# Redesigning a nanobody against an archaeal protein phosphatase

The target, a protein phosphatase from Archaea: MDEVAEGLFVGTVDDAGATERLYERGITTIVSVIRGAPAGGYPADVTVVTVPMLDGPQNDLERFEQAVSHVLSVLQTDESLLVHCSAGASRSPAVAATALALADDIGLEAAVDQLVTRRSAVDPHEALIRQAARVYTM

The starting nanobody, numbered sequentially rather than by an antibody scheme: QVQLVESGGGLVQAGDSLRLSCAASGRIFSRSPMGWFRQAPGKERERVASITRFTGRTDYADSVKGRFTISRDNAKRTLYLQMNTLKPEDTAVYYCAAREFGGPYYWGQGTQVTVSS

Co-folded model of the target and the binder:
């Protein structure tokens, strides 16, 4: 998992089950955008919010918006959070970039560039970037 | 309750330096982009510098680039503006500002900076 901005982490489903690493990074909230869970489950002492998304044009815009809203809620606290999907490459980066753009009042392209710089695996599906743009302008 | 309180203004000579401080109360400091604005007599308020909360990106008005530096100290909940190589044109009331996500700007009361020839 990678810290893409202060207190905002993006990673894989395996990262979401890595109890010691989550603890070391001070992560107390997990936003999952998949239906599955890490092997062995989520750690008992973290708050988990799940908003399942599809990695493509079939994804419900309302689900994207809900995921962004949850991330923004946590960014308005002093907590650190992990946003994860399966590989941490598409769904969770798209959501995290959108939330970051809104929270810092920066352009969506600048927020995506920030994520790519901090996590080389970031390669969001174009359909999710289009949904990010719609949520960003709402 | 959110309050922003500026300090560090004064009367200086051209070429001098000043450091402005903005103490933030409440949750605004830890969650918002912040900035410095200024207003000279008879002019509109203009943005001088800004800094983002989570990415730490800074932006400056062209007239102050290379001379002014914005920074924040999260432990002290304080925003700074280091103003070097001051010019008479920098004379203004300087305001600290913060923008809560999706909401209005919050403003301090201002601190006067006067730069004489």
């Amino acid at each position: 998992m990678d810290e893409v901005a202060e207190g905002l982490f993006v990673g894989t489903v395996d990262d979401a089950g890595a109890t010691e690493r989550l603890y070391e990074r001070g992560i107390t909230t997990i936003v999952s955008v998949i239906r599955g869970a890490p092997a062995g489950g989520y750690p008992a002492d973290v708050t988990v919010v799940t908003v399942p998304m599809l990695d493509g044009p079939q994804n419900d815009l309302e689900r994207f918006e809900q995921a962004v809203s949850h991330v923004l809620s946590v960014l308005q606290t002093d907590e650190s959070l992990l946003v994860h999907c399966s590989a941490g490459a598409s769904r969770s980066p798209a959501v995290a970039a959108t939330a970051l753009a809104l929270a810092d009042d920066i352009g969506l392209e600048a927020a995506v560039d920030q994520l790519v710089t901090r996590r080389s695996a970031v390669d969001p599906h174009e359909a999710l970037i289009r949904q990010a743009a719609r949520v960003y302008t709402m | 309750q959110v309050q922003l309180v500026e300090s560090g203004g004064g009367l200086v000579q051209a070429g001098d330096s000043l450091r402005l401080s903005c103490a933030a109360s409440g949750r605004i400091f830890s969650r918002s982009p912040m900035g410095w604005f200024r207003q000279a007599p008879g002019k509109e308020r203009e943005r001088v510098a800004s800094i983002t909360r989570f990415t730490g990106r800074t932006d400056y008005a062209d007239s102050v680039k290379g001379r002014f530096t914005i920074s924040r100290d999260n432990a002290k909940r304080t925003l700074y503006l280091q103003m070097n190589t001051l010019k008479p044109e920098d004379t203004a009331v300087y305001y600290c500002a913060a923008r809560e996500f999706g909401g209005p700007y919050y403003w301090g009361q201002g601190t006067q900076v006067t730069v004489s020839s």

All structures and outcomes here are computed predictions, not experimental measurements.

## Trial 1: Positions 30 and 33

Introducing p.Ser30His and p.Pro33Tyr into the binder's CDR1 was expected to lower affinity for the target. In the parent, the starting nanobody, Ser30 had only grazed target Asp78, while Pro33 rested against target Asp104. The variant had no reliable docked pose. Two larger rings may have crowded the interface, though neither could be blamed individually.

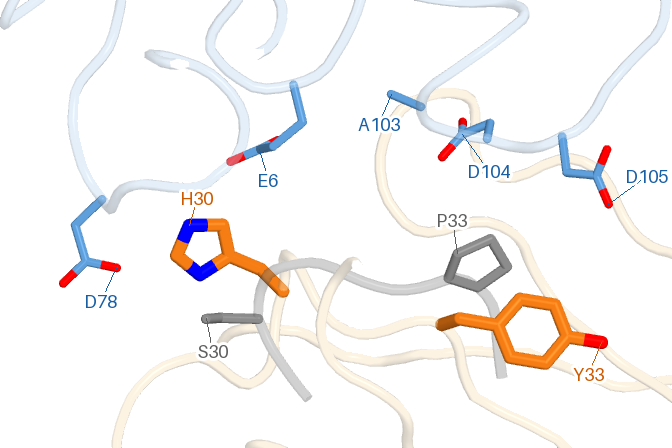
The p.Pro33Tyr and p.Ser30His substitutions near target Asp78 and Asp104, with old side chains in gray, new ones in orange and target residues in blue. In every panel, a dashed line is a polar contact in that particular model; the description keeps to bonds found in a majority of the models.

## Trial 2: Positions 33 and 101

The predicted binding outcome for p.Pro33Ile and p.Phe101Tyr, relative to the parent, was a gain. In CDR1, Ile33 kept proline's contact with target Asp104 and also reached Asp105. In CDR3, Tyr101 lay against target Leu72 and Leu102, as phenylalanine had, and elsewhere binder Arg57 gained contact with target Ile106. Fuller packing plausibly helped, although the two substitutions shared the credit. This design became the parent.

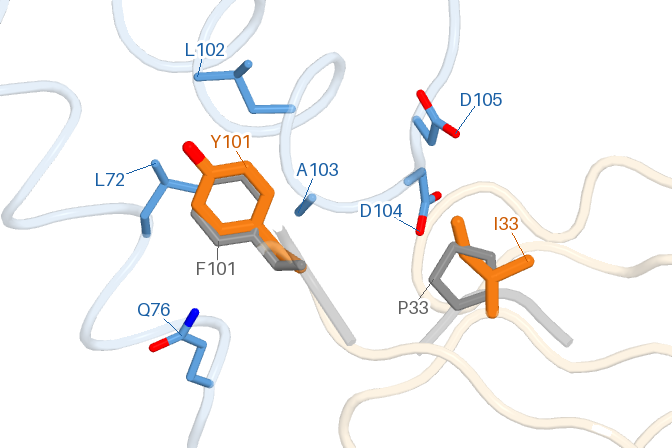
The p.Phe101Tyr and p.Pro33Ile substitutions with target Leu72, Leu102, Asp104 and Asp105.

## Trial 3: Positions 30, 52, 54 and 101

As for p.Ser30Val, p.Thr52Lys, p.Phe54Asp and p.Tyr101Thr, the binder ended up with far weaker predicted binding, and no dependable pose. In the parent's CDR2, Thr52 hydrogen-bonded to target Asp104, and Phe54 nestled among target Leu75, Leu100, Ala103 and Asp104. Aspartate probably suited that greasy, acid-flanked site poorly. The variant also gave up the binder's Tyr101 ring and the Ser30 hydroxyl, which by now bonded to target Asp78.

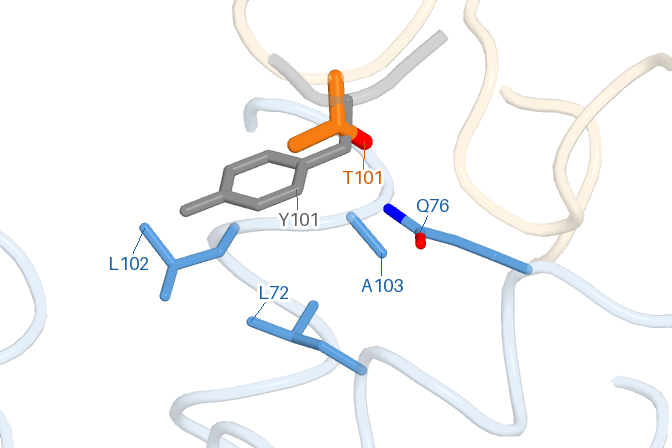
The p.Tyr101Thr substitution, laid onto the parent's pose, near target Leu72 and Leu102.

## Trial 4: Positions 33, 52, 55 and 57

Together, p.Ile33Lys, p.Thr52Ser, p.Thr55Val and p.Arg57Ile were expected to lower affinity sharply. The parent's Thr55, in CDR2, had hydrogen-bonded to target Asp104 through both side chain and backbone while touching Leu100 and Gln114. Valine has threonine's shape but no hydroxyl, and isoleucine could not replace the side-chain hydrogen bond from binder Arg57 to the target's Ala110 backbone. With no convincing pose, these remained possible causes alongside the other two changes.

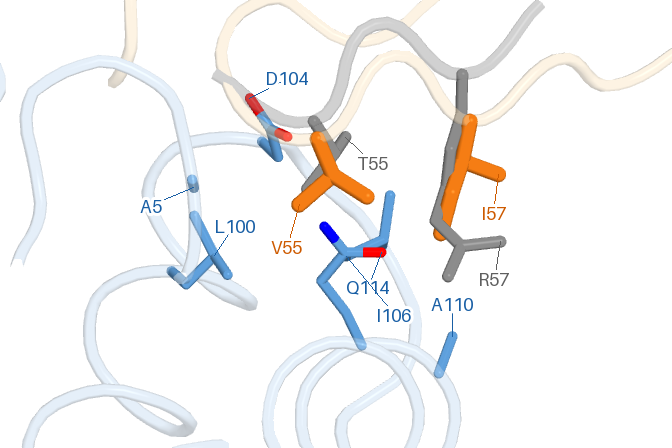
The p.Thr55Val and p.Arg57Ile substitutions with target Leu100, Asp104, Ile106 and Ala110.

## Trial 5: Positions 33 and 55

For p.Ile33Asn and p.Thr55Asn, the computed binding outcome against the parent was a large loss. Binder Ile33 had leaned on target Asp104 and Asp105, with Thr55 also bonding to Asp104. Asparagine can donate hydrogen bonds, yet no trustworthy pose emerged. Its flat, polar amide may have matched neither isoleucine's packing surface nor the placement of threonine's hydroxyl.

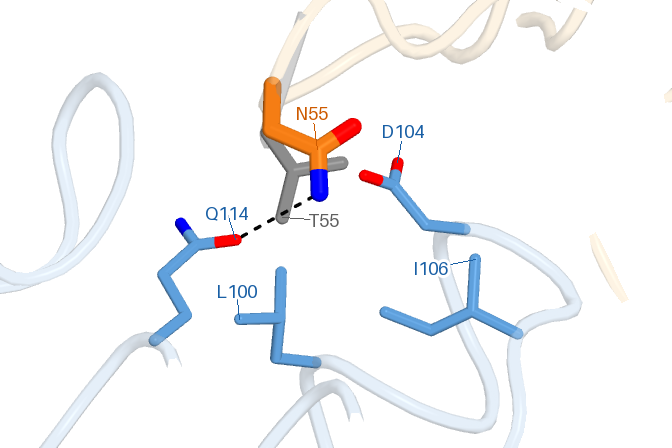
The p.Thr55Asn substitution among target Leu100, Asp104, Ile106 and Gln114.

## Trial 6: Positions 53 and 57

With p.Arg53Tyr and p.Arg57Leu in CDR2, the binder was predicted to bind about as well as before. Tyr53 traded arginine's salt bridge with target Glu6 for packing and kept the backbone bond to Asp104. Leu57 still touched target Ile106 but lost the bond to Ala110. Meanwhile, binder Arg31 shifted from target Gln76 to the backbones of Leu75 and Thr77. Neither replaced arginine seemed essential, but the parent stayed unchanged.

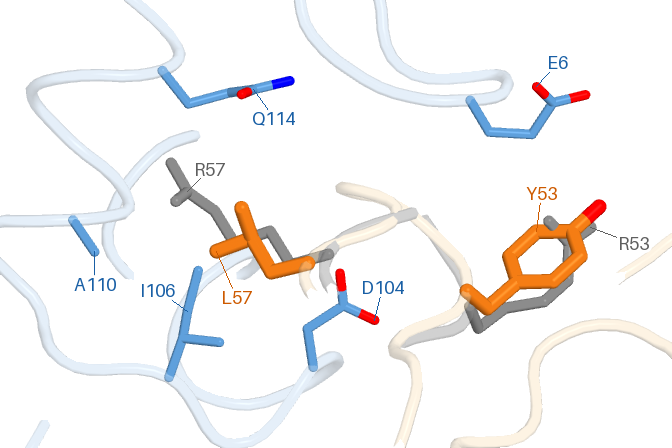
The p.Arg53Tyr and p.Arg57Leu substitutions with target Glu6, Asp104, Ile106 and Ala110.

## Trial 7: Positions 52 and 55

Placing p.Thr52Ala and p.Thr55Lys in the binder was expected to cut affinity severely, and the model could not settle on a pose. Both CDR2 threonines had hydrogen-bonded to target Asp104, and both hydroxyls were now gone. Although lysine complements aspartate's charge, it was probably too long to reproduce this close-range arrangement.

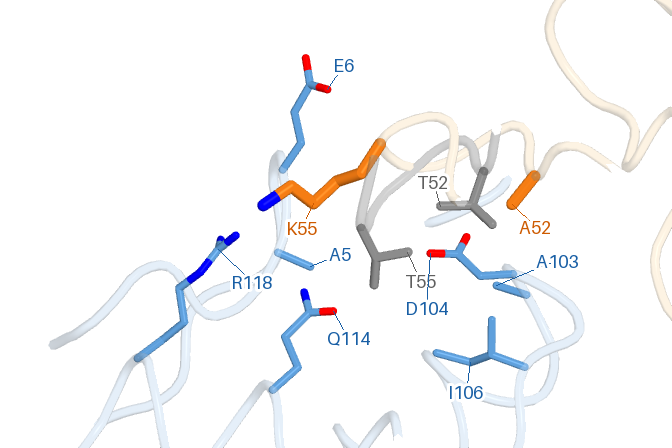
The p.Thr55Lys and p.Thr52Ala substitutions with target Asp104, Ile106 and Gln114.

## Trial 8: Positions 30, 52, 54 and 101

Compared with the parent, p.Ser30Asn, p.Thr52Gly, p.Phe54Val and p.Tyr101Met brought a heavy loss in predicted binding. Glycine removed a side-chain bond to target Asp104, while valine and methionine replaced the rings that had covered the target's leucines. No credible pose remained. Hydrophobicity without the right shape may have been insufficient, though four simultaneous changes left that uncertain.

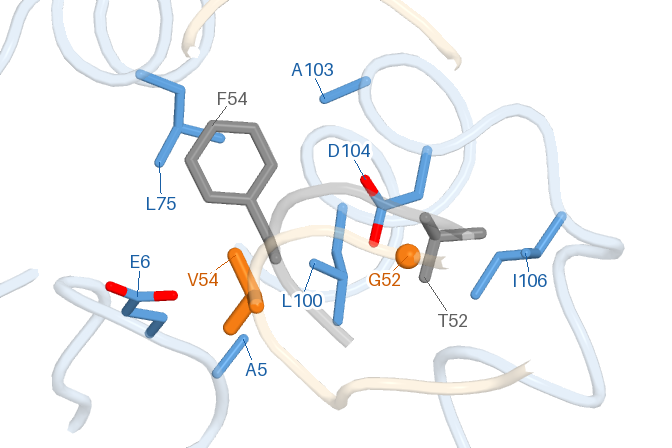
The p.Phe54Val and p.Thr52Gly substitutions, overlaid on the parent's pose, near target Leu75, Leu100 and Asp104.

## Trial 9: Positions 52, 54, 55 and 101

As for p.Thr52Val, p.Phe54Gln, p.Thr55Val and p.Tyr101Thr, the binder ended up binding much worse in the model, with its placement unresolved. The valines preserved the threonines' bulk but could not offer side-chain hydrogen bonds to target Asp104. Both aromatic residues also gave way to smaller polar ones, so polar anchoring and hydrophobic packing probably suffered together.

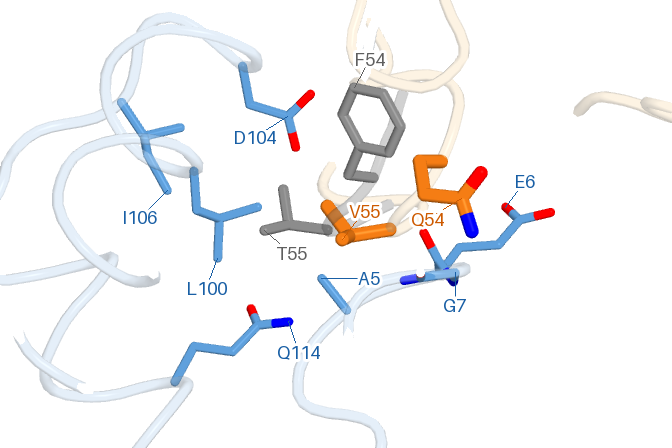
The p.Phe54Gln and p.Thr55Val substitutions, superimposed on the parent's pose, near target Glu6, Leu100 and Asp104.

## Trial 10: Positions 54 and 101

The pair p.Phe54Arg and p.Tyr101Lys was expected to weaken affinity greatly. Positive charges might look attractive on so acidic a target, but the parent's Phe54 touched target Leu75 and Leu100, and its Tyr101 touched Leu72 and Leu102. The variant found no reliable pose, possibly because burying charges against these helical leucines cost more than nearby acids could repay.

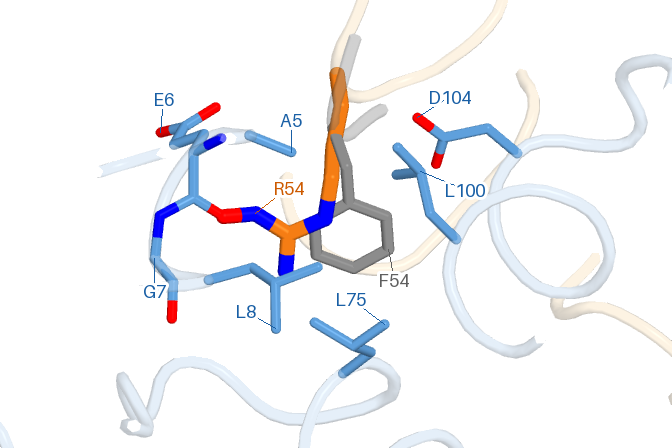
The p.Phe54Arg substitution with target Glu6, Leu75, Leu100 and Asp104.

## Trial 11: Positions 31, 53, 55 and 101

The modelled binding outcome for p.Arg31Pro, p.Arg53Tyr, p.Thr55Ser and p.Tyr101Asn was a loss relative to the parent, though the binder still docked. Ser55 preserved the hydrogen bonds to target Asp104 but lost threonine's packing against Leu100 and Gln114. Asn101 bonded to the target's Leu102 backbone instead of covering the leucines. In CDR1, Pro31 lost arginine's hold on target Gln76, while in CDR2, Tyr53 kept only its backbone bond to Asp104. Binder Ile33 also lost its contacts, so thinner packing plausibly contributed.

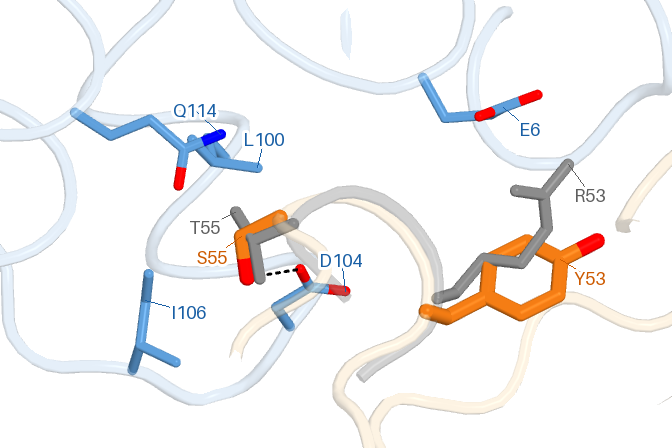
The p.Thr55Ser and p.Arg53Tyr substitutions with target Glu6, Leu100, Asp104 and Gln114.

## Trial 12: Positions 31, 52, 54 and 55

With p.Arg31Tyr, p.Thr52Lys, p.Phe54Leu and p.Thr55Gln, predicted binding ended up far worse, and no clear pose was found. Long side chains replaced both short threonines around target Asp104, which may have kept CDR2 from seating. The binder also lost the Phe54 ring and the arginine that had bonded to the target's Gln76 backbone, so no single cause stood out.

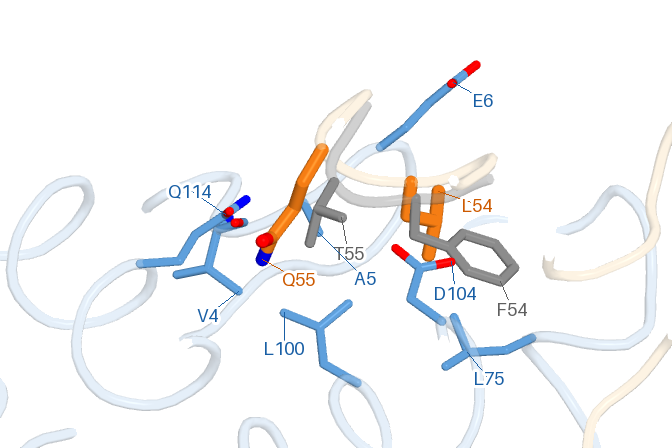
The p.Phe54Leu and p.Thr55Gln substitutions, placed on the parent's pose, near target Leu75, Leu100, Asp104 and Gln114.

## Trial 13: Positions 33, 54, 101 and 103

Combining p.Ile33Pro, p.Phe54Tyr, p.Tyr101Phe and p.Gly103Arg was expected to lower affinity steeply, although a pose survived. Tyr54 gained a hydrogen bond to the target's Leu75 backbone but lost contact with Leu100, perhaps displaced by its added hydroxyl. The reversions undid trial 2: Pro33 no longer reached target Asp105, and Phe101 now touched Asp105 instead of Leu72. Binder Arg103, in CDR3, made no lasting contact, like the glycine before it. These modest shifts only partly explained so large a drop.

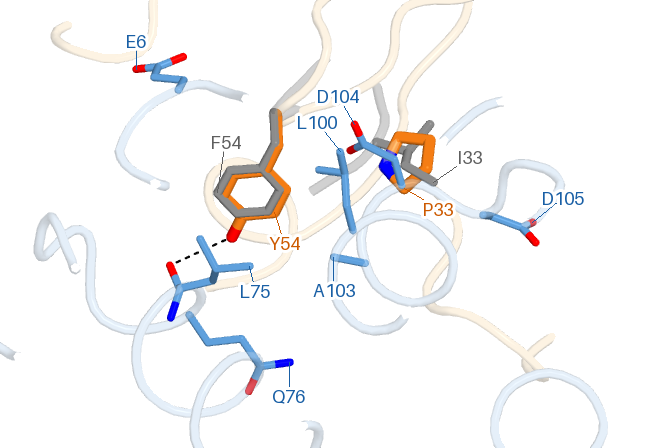
The p.Phe54Tyr and p.Ile33Pro substitutions with target Leu75, Leu100, Asp104 and Asp105.

## Trial 14: Positions 54 and 99

Against the parent, the predicted binding outcome for p.Phe54Trp and p.Arg99Tyr was a major loss, without a dependable pose. Tryptophan may have been too bulky for the space between target Leu75, Leu100 and Ala103. In CDR3, tyrosine also removed the salt bridge from binder Arg99 to target Asp105, and the two effects could not be separated.

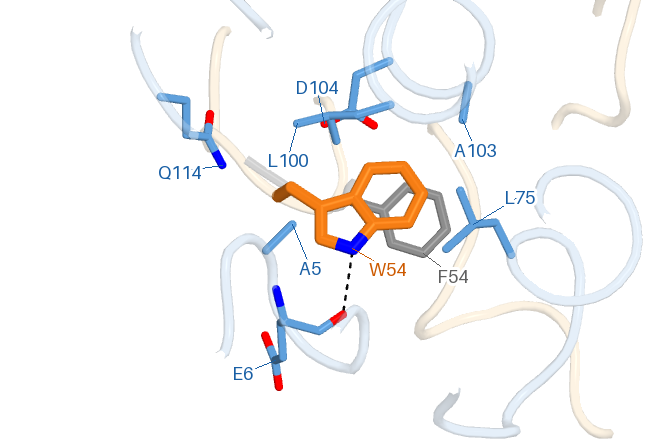
The p.Phe54Trp substitution among target Leu75, Leu100, Ala103 and Asp104.

## Trial 15: Positions 53, 57, 99 and 100

As for p.Arg53Tyr, p.Arg57Leu, p.Arg99Lys and p.Glu100Arg, the binder ended up with stronger predicted binding. Tyr53 packed and hydrogen-bonded with target Glu6, and Leu57 retained contact with Ile106. In CDR3, Lys99 let go of target Asp105, but Arg100, replacing a glutamate with no stable contact, formed a salt bridge with Asp78 and bonded to the Gln76 backbone. Binder Arg27 and Arg31 also gained salt bridges, to target Asp78 and Glu6 respectively.

Because the CDR2 pair alone had been neutral in trial 6, the CDR3 pair probably made the difference, plausibly through the charge reversal near an acidic loop. All four substitutions passed into the new parent.

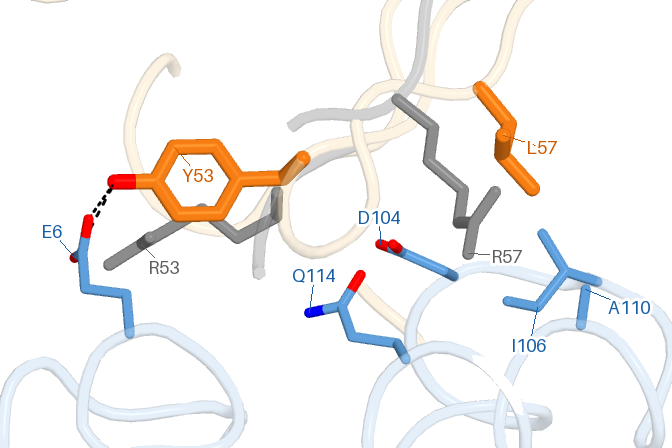
The p.Arg53Tyr and p.Arg57Leu substitutions with target Glu6, Asp104 and Ile106.

## Trial 16: Positions 33, 53, 57 and 101

Introducing p.Ile33Lys, p.Tyr53Arg, p.Leu57Arg and p.Tyr101Phe was expected to reduce affinity drastically, leaving no reliable pose. Three of these restored residues that had docked in the starting nanobody, which cast suspicion on Lys33, also present in trial 4. Despite facing target Asp104 and Asp105, that position may have needed compact packing more than charge, though lysine was never tested alone.

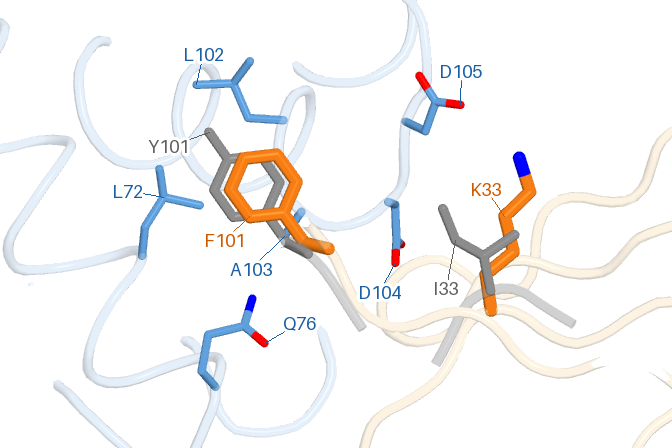
The p.Tyr101Phe and p.Ile33Lys substitutions with target Leu72, Leu102, Asp104 and Asp105.

## The final design and what the target wants

The best design came from trial 15, carrying p.Pro33Ile, p.Arg53Tyr, p.Arg57Leu, p.Arg99Lys, p.Glu100Arg and p.Phe101Tyr. Its predicted binding was far better than the starting nanobody's, with a confidently modelled interface.

Its sequence: QVQLVESGGGLVQAGDSLRLSCAASGRIFSRSIMGWFRQAPGKERERVASITYFTGLTDYADSVKGRFTISRDNAKRTLYLQMNTLKPEDTAVYYCAAKRYGGPYYWGQGTQVTVSS

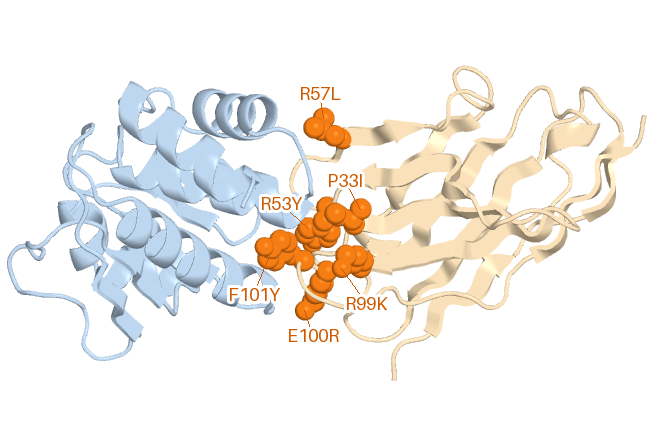
The final complex, with the target in pale blue, the binder in pale orange and side chains that differ from the start as orange spheres.

The predictions favored a CDR2 wrapped around target Asp104, held by the short hydroxyl side chains of binder Thr52 and Thr55 and by backbone bonds from positions 53 to 55. They also favored two aromatic anchors: binder Phe54 against target Leu75, Leu100 and Ala103, and Tyr101 against target Leu72 and Leu102. Binder Ile33 supplied compact packing, while positions 53 and 57 accepted either arginines or the tyrosine and leucine pair.

Positive charge was favored where binder Arg27, Arg31 and Arg100 could reach the target's acidic loop residues, Glu6 and Asp78. The predictions argued against charges at binder positions 33, 54 and 101, against lengthening either threonine or removing its hydroxyl, and against replacing Phe54, even with another aromatic residue. Since every trial combined substitutions, these preferences for individual positions remain inferences.